The binder covers a largely helical face of a STAS domain-containing protein from Pseudoalteromonas, together with adjoining loops. Nonpolar side chains share this surface with charged and polar ones.

Target sequence: MTMPVSFQFPSELTIYEVADIHNELKQYLSSHDVVAFNLSQITEIDSAGLQLALWMLDHCVKHNKQVTDVAQSELVKTKFDMIGVCLLVLADSGGSECL

Starting nanobody: QVQLVESGGGSVQAGGSLRLSCAASGNTNSIFFYGWFRQAPGKEREGVAALLTAIGSAYYADSVKGRFTVSLDNAKNTVYLQMNSLKPEDTALYYCAALDYKSFLSGKSLADADYWGQGTQVTVSA

Structure prediction before any mutation:
């Protein structure tokens, strides 16, 4: 049995890339129920890129996708950690401001 | 349209362990983050841990790192908080919170999340 196709992110996921990547993600997600995401090559990410990554994850939950893997670079792990901790301490500052 | 019910609280001596549960019901597939918060008498409510539902990743306040572990059982829609090496300063009413993605985008954090349980008491004696 072949392994599931993983969606490969580029090394930069910023305001300059998110529109194109969003379109590619929509096509990938529309054609797969079992998904995997490779963010391990990301060496630059801004708030637009983080928002796209979080949108992707929420989309998977809402549409019952089976997420088998979300590979993350150390930068991405650090950014997700910062968001999670930010959400615990900020009232009235908003979740999106944690990006 | 989401209900959260905590359980598992109680009294324990310092150094002991407890596991709290937060059973979620209703439209649970809308939940983006779960959180655990606590409030001691006379103090402000403080964040303990967050969990990103999509991948089960957990994030902790510095005061509990290495001692507390949060996890999610998707089949039961239940979030757990395993508390080890408990200290008297962990004594508090513990709350489960849930934040959906729409609220996250609109500016809410877990600290002002849409859904809260009624809390479960944890008491740690010296």
């Amino acid at each position: 049995m072949t392994m599931p196709v993983s969606f490969q992110f580029p090394s930069e996921l910023t305001i300059y890339e998110v529109a194109d990547i969003h379109n590619e993600l929509k096509q990938y997600l529309s054609s797969h129920d079992v998904v995997a995401f490779n963010l391990s090559q990301i060496t630059e990410i801004d708030s637009a890129g983080l928002q796209l990554a979080l949108w992707m994850l929420d989309h998977c939950v809402k549409h019952n996708k089976q997420v088998t893997d979300v590979a993350q670079s150390e930068l991405v792990k650090t950014k997700f950690d910062m968001i999670g901790v930010c959400l615990l301490v900020l009232a009235d500052s908003g979740g999106s401001e944690c990006l | 349209q989401v209900q959260l019910v905590e359980s598992g609280g109680g009294s324990v001596q310092a150094g002991g362990s407890l596991r709290l549960s937060c059973a979620a019901s209703g439209n649970t597939n809308s939940i983006f983050f779960y959180g655990w918060f606590r409030q001691a008498p006379g103090k402000e409510r403080e964040g303990v841990a967050a969990l990103l539902t999509a991948i089960g990743s957990a994030y902790y306040a510095d005061s509990v790192k290495g001692r507390f572990t949060v996890s999610l059982d998707n089949a039961k829609n239940t979030v757990y908080l395993q508390m080890n090496s408990l200290k008297p300063e962990d004594t508090a009413l513990y709350y489960c919170a849930a934040l959906d993605y729409k609220s996250f985008l609109s500016g809410k954090s877990l600290a002002d999340a849409d859904y809260w349980g009624q809390g479960t008491q944890v008491t740690v004696s010296a």

All structures and outcomes here are computational predictions, and no effect on binding has been measured by experiment. Numbering runs sequentially along each chain, without an antibody scheme. Every change is in the nanobody, whose binding loops are CDR1, CDR2 and CDR3. Each mutant is built from and compared with the reference, the best design so far.

## Position 54

Problem: What does A54G do in CDR2?

Solution: The modelled interaction gets weaker. Alanine's methyl rests on target L57, whereas glycine only grazes L57 and V61. Binder I55 picks up L57, but A111 loses its backbone hydrogen bond to target L87. The starting design remains the reference.

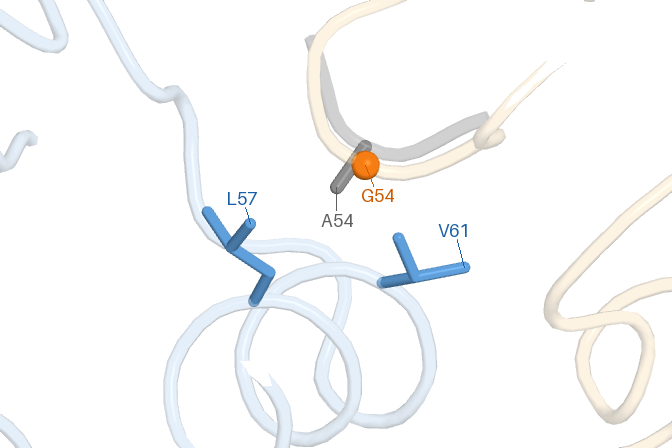
A54G beside target L57 and V61, with the old side chain gray, the new one orange and target residues blue. The close-ups each come from a single predicted structure, whose polar contacts are dashed; the text counts only contacts that most of the models share.

## Position 107

Problem: How does G107R fare in CDR3?

Solution: Predicted binding is far weaker. The backbone hydrogen bond to target G94 survives, but arginine finds no new partner, and binder A111 again loses its bond to L87. The loop may need glycine's flexibility.

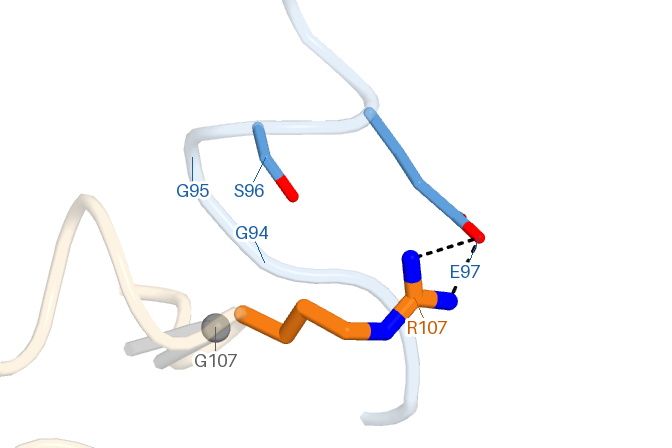
G107R near target G94, G95, S96 and E97.

## Positions 53 and 105

Problem: What follows from T53Y in CDR2 with L105M in CDR3?

Solution: The pair weakens the modelled interaction. Tyrosine settles against target V61, which threonine only brushed, and methionine keeps target Q51 while reaching L99. These added contacts leave the decline unexplained.

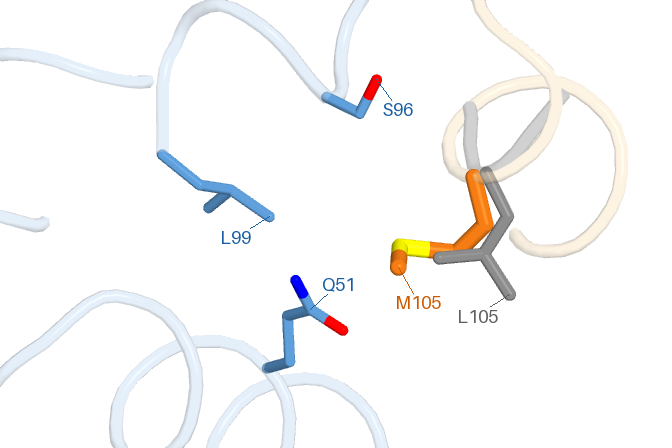
L105M with target Q51, S96 and L99.

## Positions 33, 108 and 109

Problem: What happens with F33L in CDR1 plus K108E and S109R in CDR3?

Solution: The modelled interaction is much weaker, and no reliable pose emerges. In the reference, binder F33 and S109 lie against target L87, while S109 and K108 hydrogen-bond to the target backbone at L90 and G95. Any of the changes could disturb this arrangement.

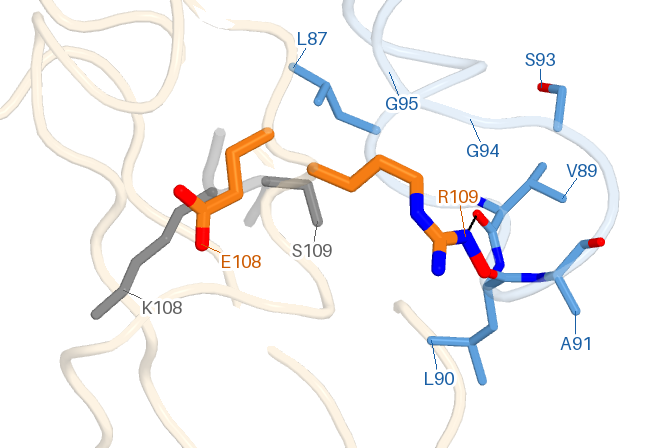
S109R and K108E near target L87, L90 and G95.

## Positions 101 and 111

Problem: What do Y101L and A111S do together in CDR3?

Solution: The modelled interaction gets stronger, and this mutant becomes the reference. Leucine keeps target L54 and D58, giving up tyrosine's packing and hydrogen bond with W55. Serine sits loosely where alanine bonded to target L87 and touched A91. Meanwhile binder F32, F33 and A50 gain target L57, I83 and L87, respectively. Better seating elsewhere may explain the gain, which neither change can claim alone.

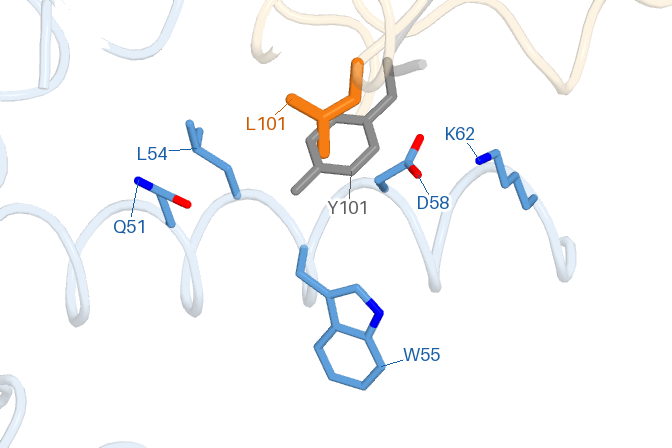
Y101L beside target L54, W55 and D58.

## Position 32

Problem: What is the effect of F32L in CDR1?

Solution: Predicted binding strengthens, so L32 joins the reference. Leucine holds target L57 and D58 without the ring's contact with L54, and binder F33 lets go of target I83. The contacts do not explain the gain, though a branched side chain may fit this helix more comfortably.

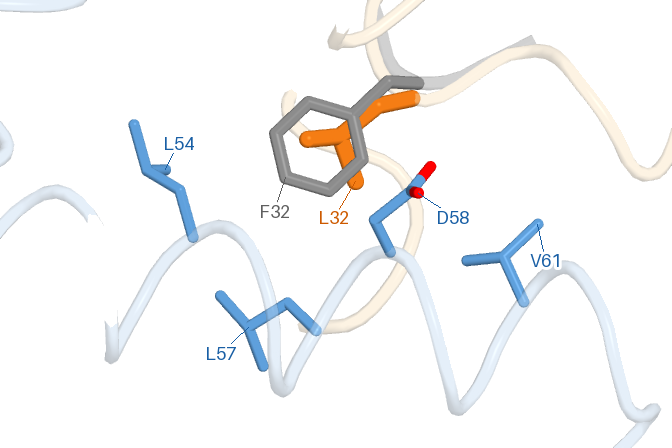
F32L against target L54, L57, D58 and V61.

## Positions 53, 101 and 109

Problem: How does T53E in CDR2 combine with L101F and S109F in CDR3?

Solution: The modelled interaction weakens sharply. Glutamate presses on target V61, F101 regains W55, and F109 spreads over C86, L87, L90 and C98 but loses serine's hydrogen bond to L90. That loss, or a charge against valine, may outweigh the extra packing.

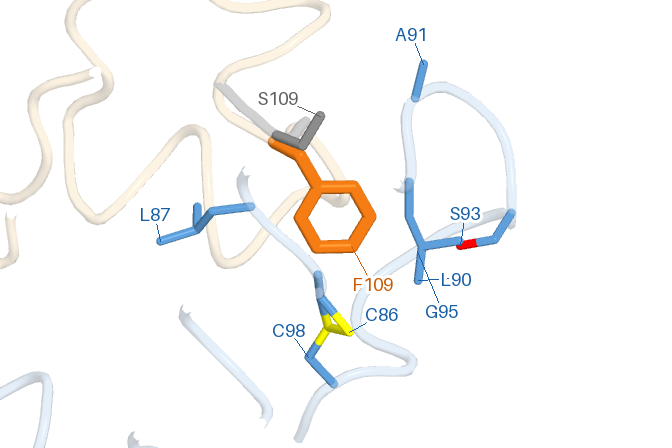
S109F among target C86, L87, L90 and C98.

## Position 57

Problem: What does S57R do in CDR2?

Solution: It makes the modelled interaction far weaker. Serine has no lasting partner, while arginine forms a salt bridge with target D81. The contacts give no reason for the drop, and a salt bridge evidently guarantees nothing.

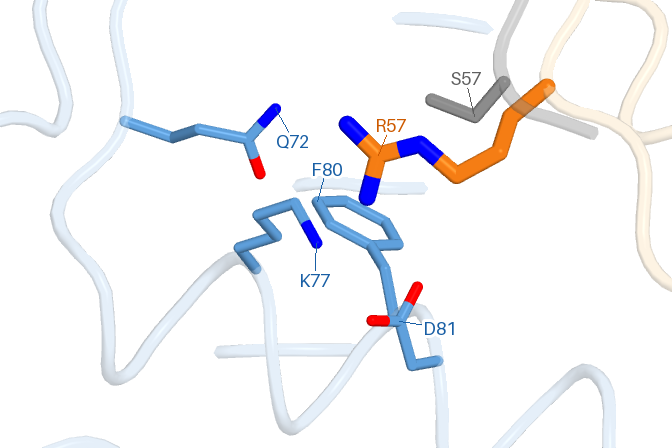
S57R near target K77, F80 and D81.

## Position 112

Problem: What comes of D112N in CDR3?

Solution: Predicted binding is essentially unchanged, and the reference keeps D112. Asparagine removes a negative charge near target D92 and just skims A91, while binder Y59 gains a hydrogen bond to the backbone of target F80. The repulsion apparently costs little.

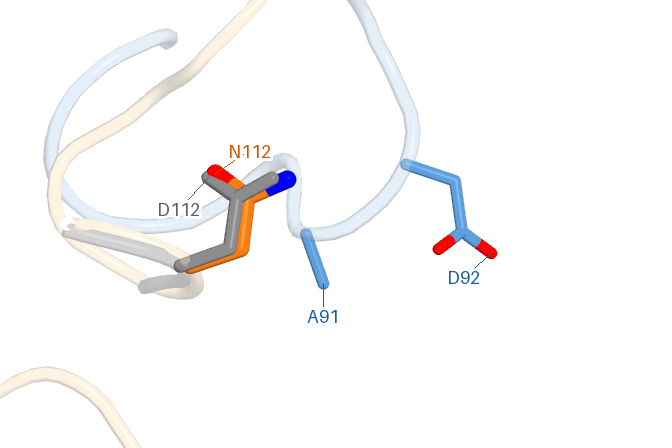
D112N beside target A91 and D92.

## Position 32 again

Problem: How does L32A fare in CDR1?

Solution: A large weakening is predicted. Alanine loses leucine's hold on target L57 and D58, and the pose shifts. Binder A50 leaves target L87, and S109 loses its bond to L90. This position seems to need enough bulk to brace the nanobody.

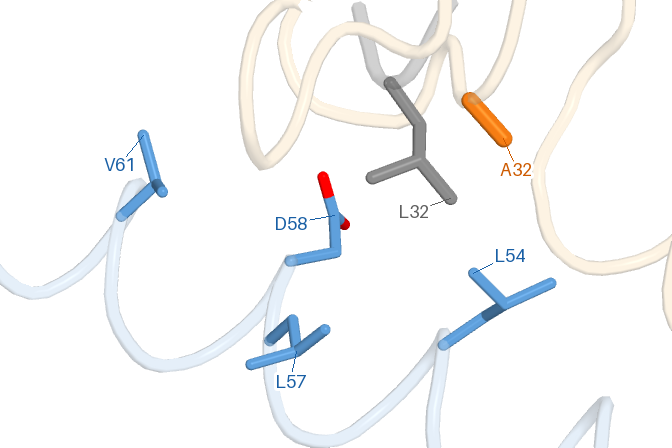
L32A facing target L54, L57, D58 and V61.

## Positions 29, 101 and 105

Problem: What follows from N29S in CDR1 with L101F and L105G in CDR3?

Solution: The modelled interaction falls away steeply, leaving no dependable pose. In the reference, N29 hydrogen-bonds to the backbone of target K62, L101 covers L54 and D58, and L105 meets Q51. Trimming two contacting side chains while enlarging another may unseat the binder.

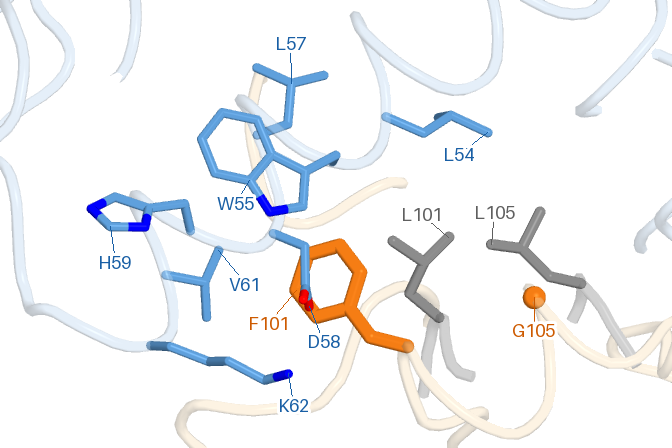
L101F and L105G, overlaid on the reference pose, near target L54, W55 and D58.

## Positions 52, 54 and 57

Problem: What do L52I, A54G and S57R do together in CDR2?

Solution: The modelled interaction grows stronger, and all three enter the reference. Isoleucine meets target I83, where leucine only skimmed L57. Glycine gives up packing on L57. Arginine bridges to target D81, lies along K77 and hydrogen-bonds to its backbone. Binder T53 gains target V61, and I55 trades V70 for a backbone bond to Q72, while Y59 leaves F80 and D81.

A54G and S57R each weakened predicted binding alone in earlier references. The loop may rearrange as a unit, but L52I is never tested separately.

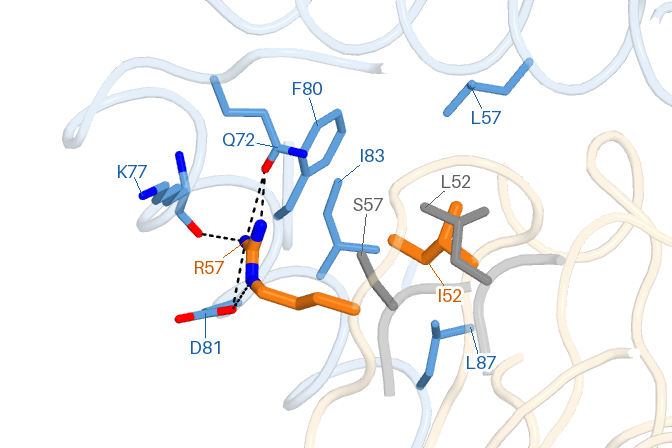
L52I and S57R with target K77, D81 and I83.

## Positions 33 and 107

Problem: What happens with F33N in CDR1 and G107L in CDR3?

Solution: Predicted binding is much weaker, with no trustworthy pose. The reference's F33 covers target L54 and L87, a greasy patch ill suited to asparagine. G107 lies lightly by target S93 and G94, where leucine might strain the loop. Either could be responsible.

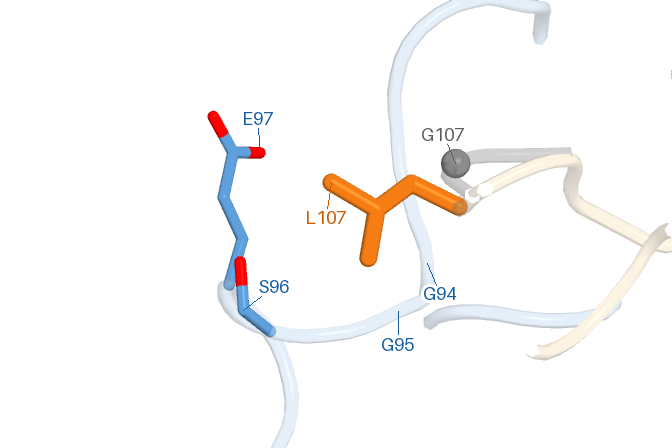
G107L, overlaid on the reference pose, near target G94, G95 and S96.

## Positions 32 and 105

Problem: How does L32S in CDR1 combine with L105F in CDR3?

Solution: The modelled interaction becomes far weaker. Serine hydrogen-bonds to target D58 but abandons L54 and L57, while F105 extends from target Q51 to L50 and L54. The pose moves, and binder F33, F37 and T53 lose packing. This echoes L32A, although F105 may contribute.

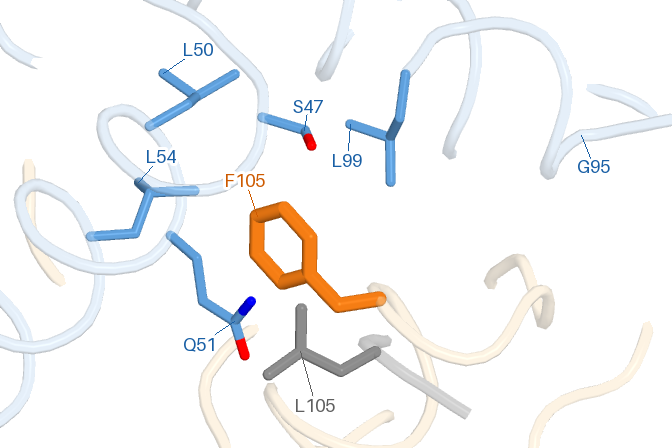
L105F among target L50, Q51 and L54.

## Position 59

Problem: What is the effect of Y59F in CDR2?

Solution: Predicted binding holds about steady, so Y59 stays. The ring keeps target G84 and exchanges V85 and L88 for F80 and D81, while binder I52 loses I83. The hydroxyl appears dispensable.

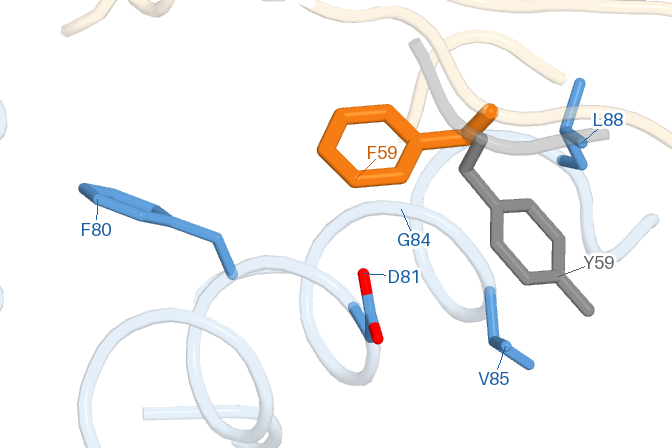
Y59F beside target F80, D81, G84, V85 and L88.

## Position 50

Problem: What does A50L do in CDR2?

Solution: It greatly weakens the modelled interaction. Leucine touches the same target L87 and L88 as alanine, but binder L110 loses its backbone bond to L87, and I52 leaves I83. The extra bulk probably wedges the surfaces apart.

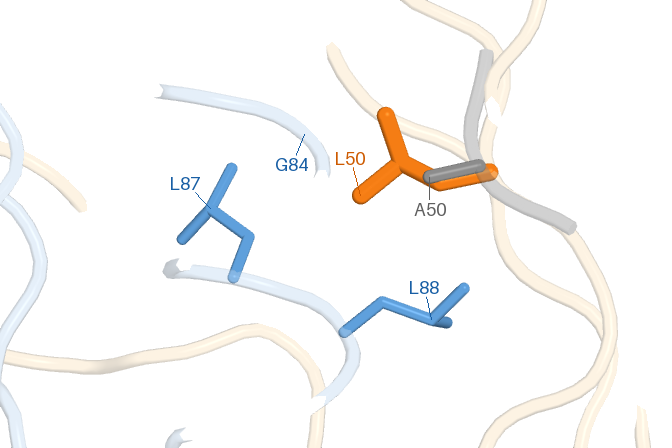
A50L against target G84, L87 and L88.

## Positions 52, 54 and 111

Problem: What comes of I52N and G54A in CDR2 with S111A in CDR3?

Solution: Much weaker binding is predicted, and the pose is uncertain. Asparagine replaces a nonpolar partner of target I83, and a methyl returns near target L57. Alanine also removes the hydroxyl from S111, which by now hydrogen-bonds to the target backbone at V89 and A91. These effects cannot be separated.

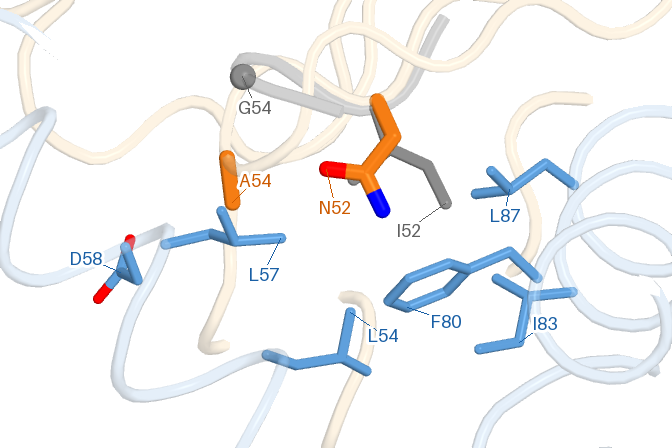
I52N and G54A, overlaid on the reference pose, near target L57, F80 and I83.

## Positions 50 and 53

Problem: How do A50H and T53M fare in CDR2?

Solution: The modelled interaction is far weaker, without a credible pose. Histidine brings a polar ring to where alanine fits against target L87 and L88, and methionine replaces threonine on V61. Crowding at position 50 would agree with A50L, but T53M may share the blame.

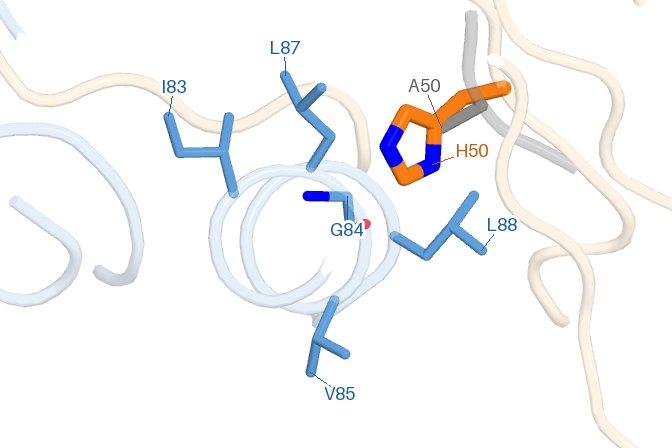
A50H, overlaid on the reference pose, beside target G84, L87 and L88.

## What the target wants

The best design carries F32L, L52I, A54G, S57R, Y101L and A111S. Its modelled interaction is far stronger than the starting design's, and its interface is predicted with confidence.

Final nanobody: QVQLVESGGGSVQAGGSLRLSCAASGNTNSILFYGWFRQAPGKEREGVAALITGIGRAYYADSVKGRFTVSLDNAKNTVYLQMNSLKPEDTALYYCAALDLKSFLSGKSLSDADYWGQGTQVTVSA

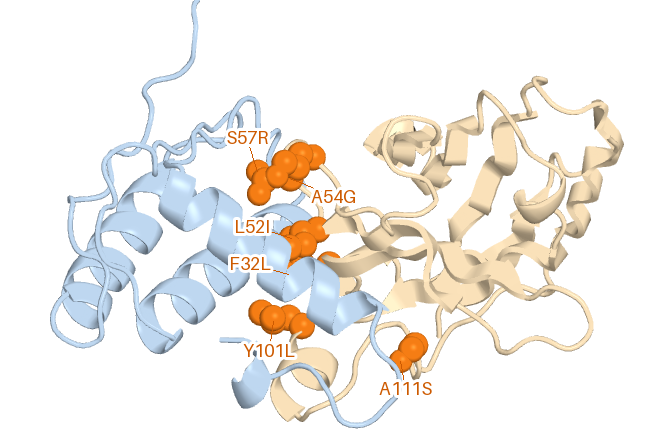
The final complex, with the target pale blue, the binder pale orange and side chains that differ from the start as orange spheres.

The predictions favor fitted nonpolar packing. Binder L32 and L101 cover target L54 and D58, with L32 also on L57. Binder F33 and F104 span target L54 and L87, I52 meets I83, and framework F37 rests on L88. Position 50 does best small, and position 59 accepts either tyrosine or phenylalanine.

Along the target's L87 to A91 stretch, the models favor hydrogen bonds to its backbone from binder S109, L110 and S111, with glycine retained at 107. Arginine at binder position 57 pairs with target D81, but is favored only in the design that also has I52 and G54.

The predictions argue against a tiny side chain at 32, bulk at 50 or 107 and, less certainly, polar replacements at 33 or 52. An added contact or salt bridge is not enough by itself to improve predicted binding.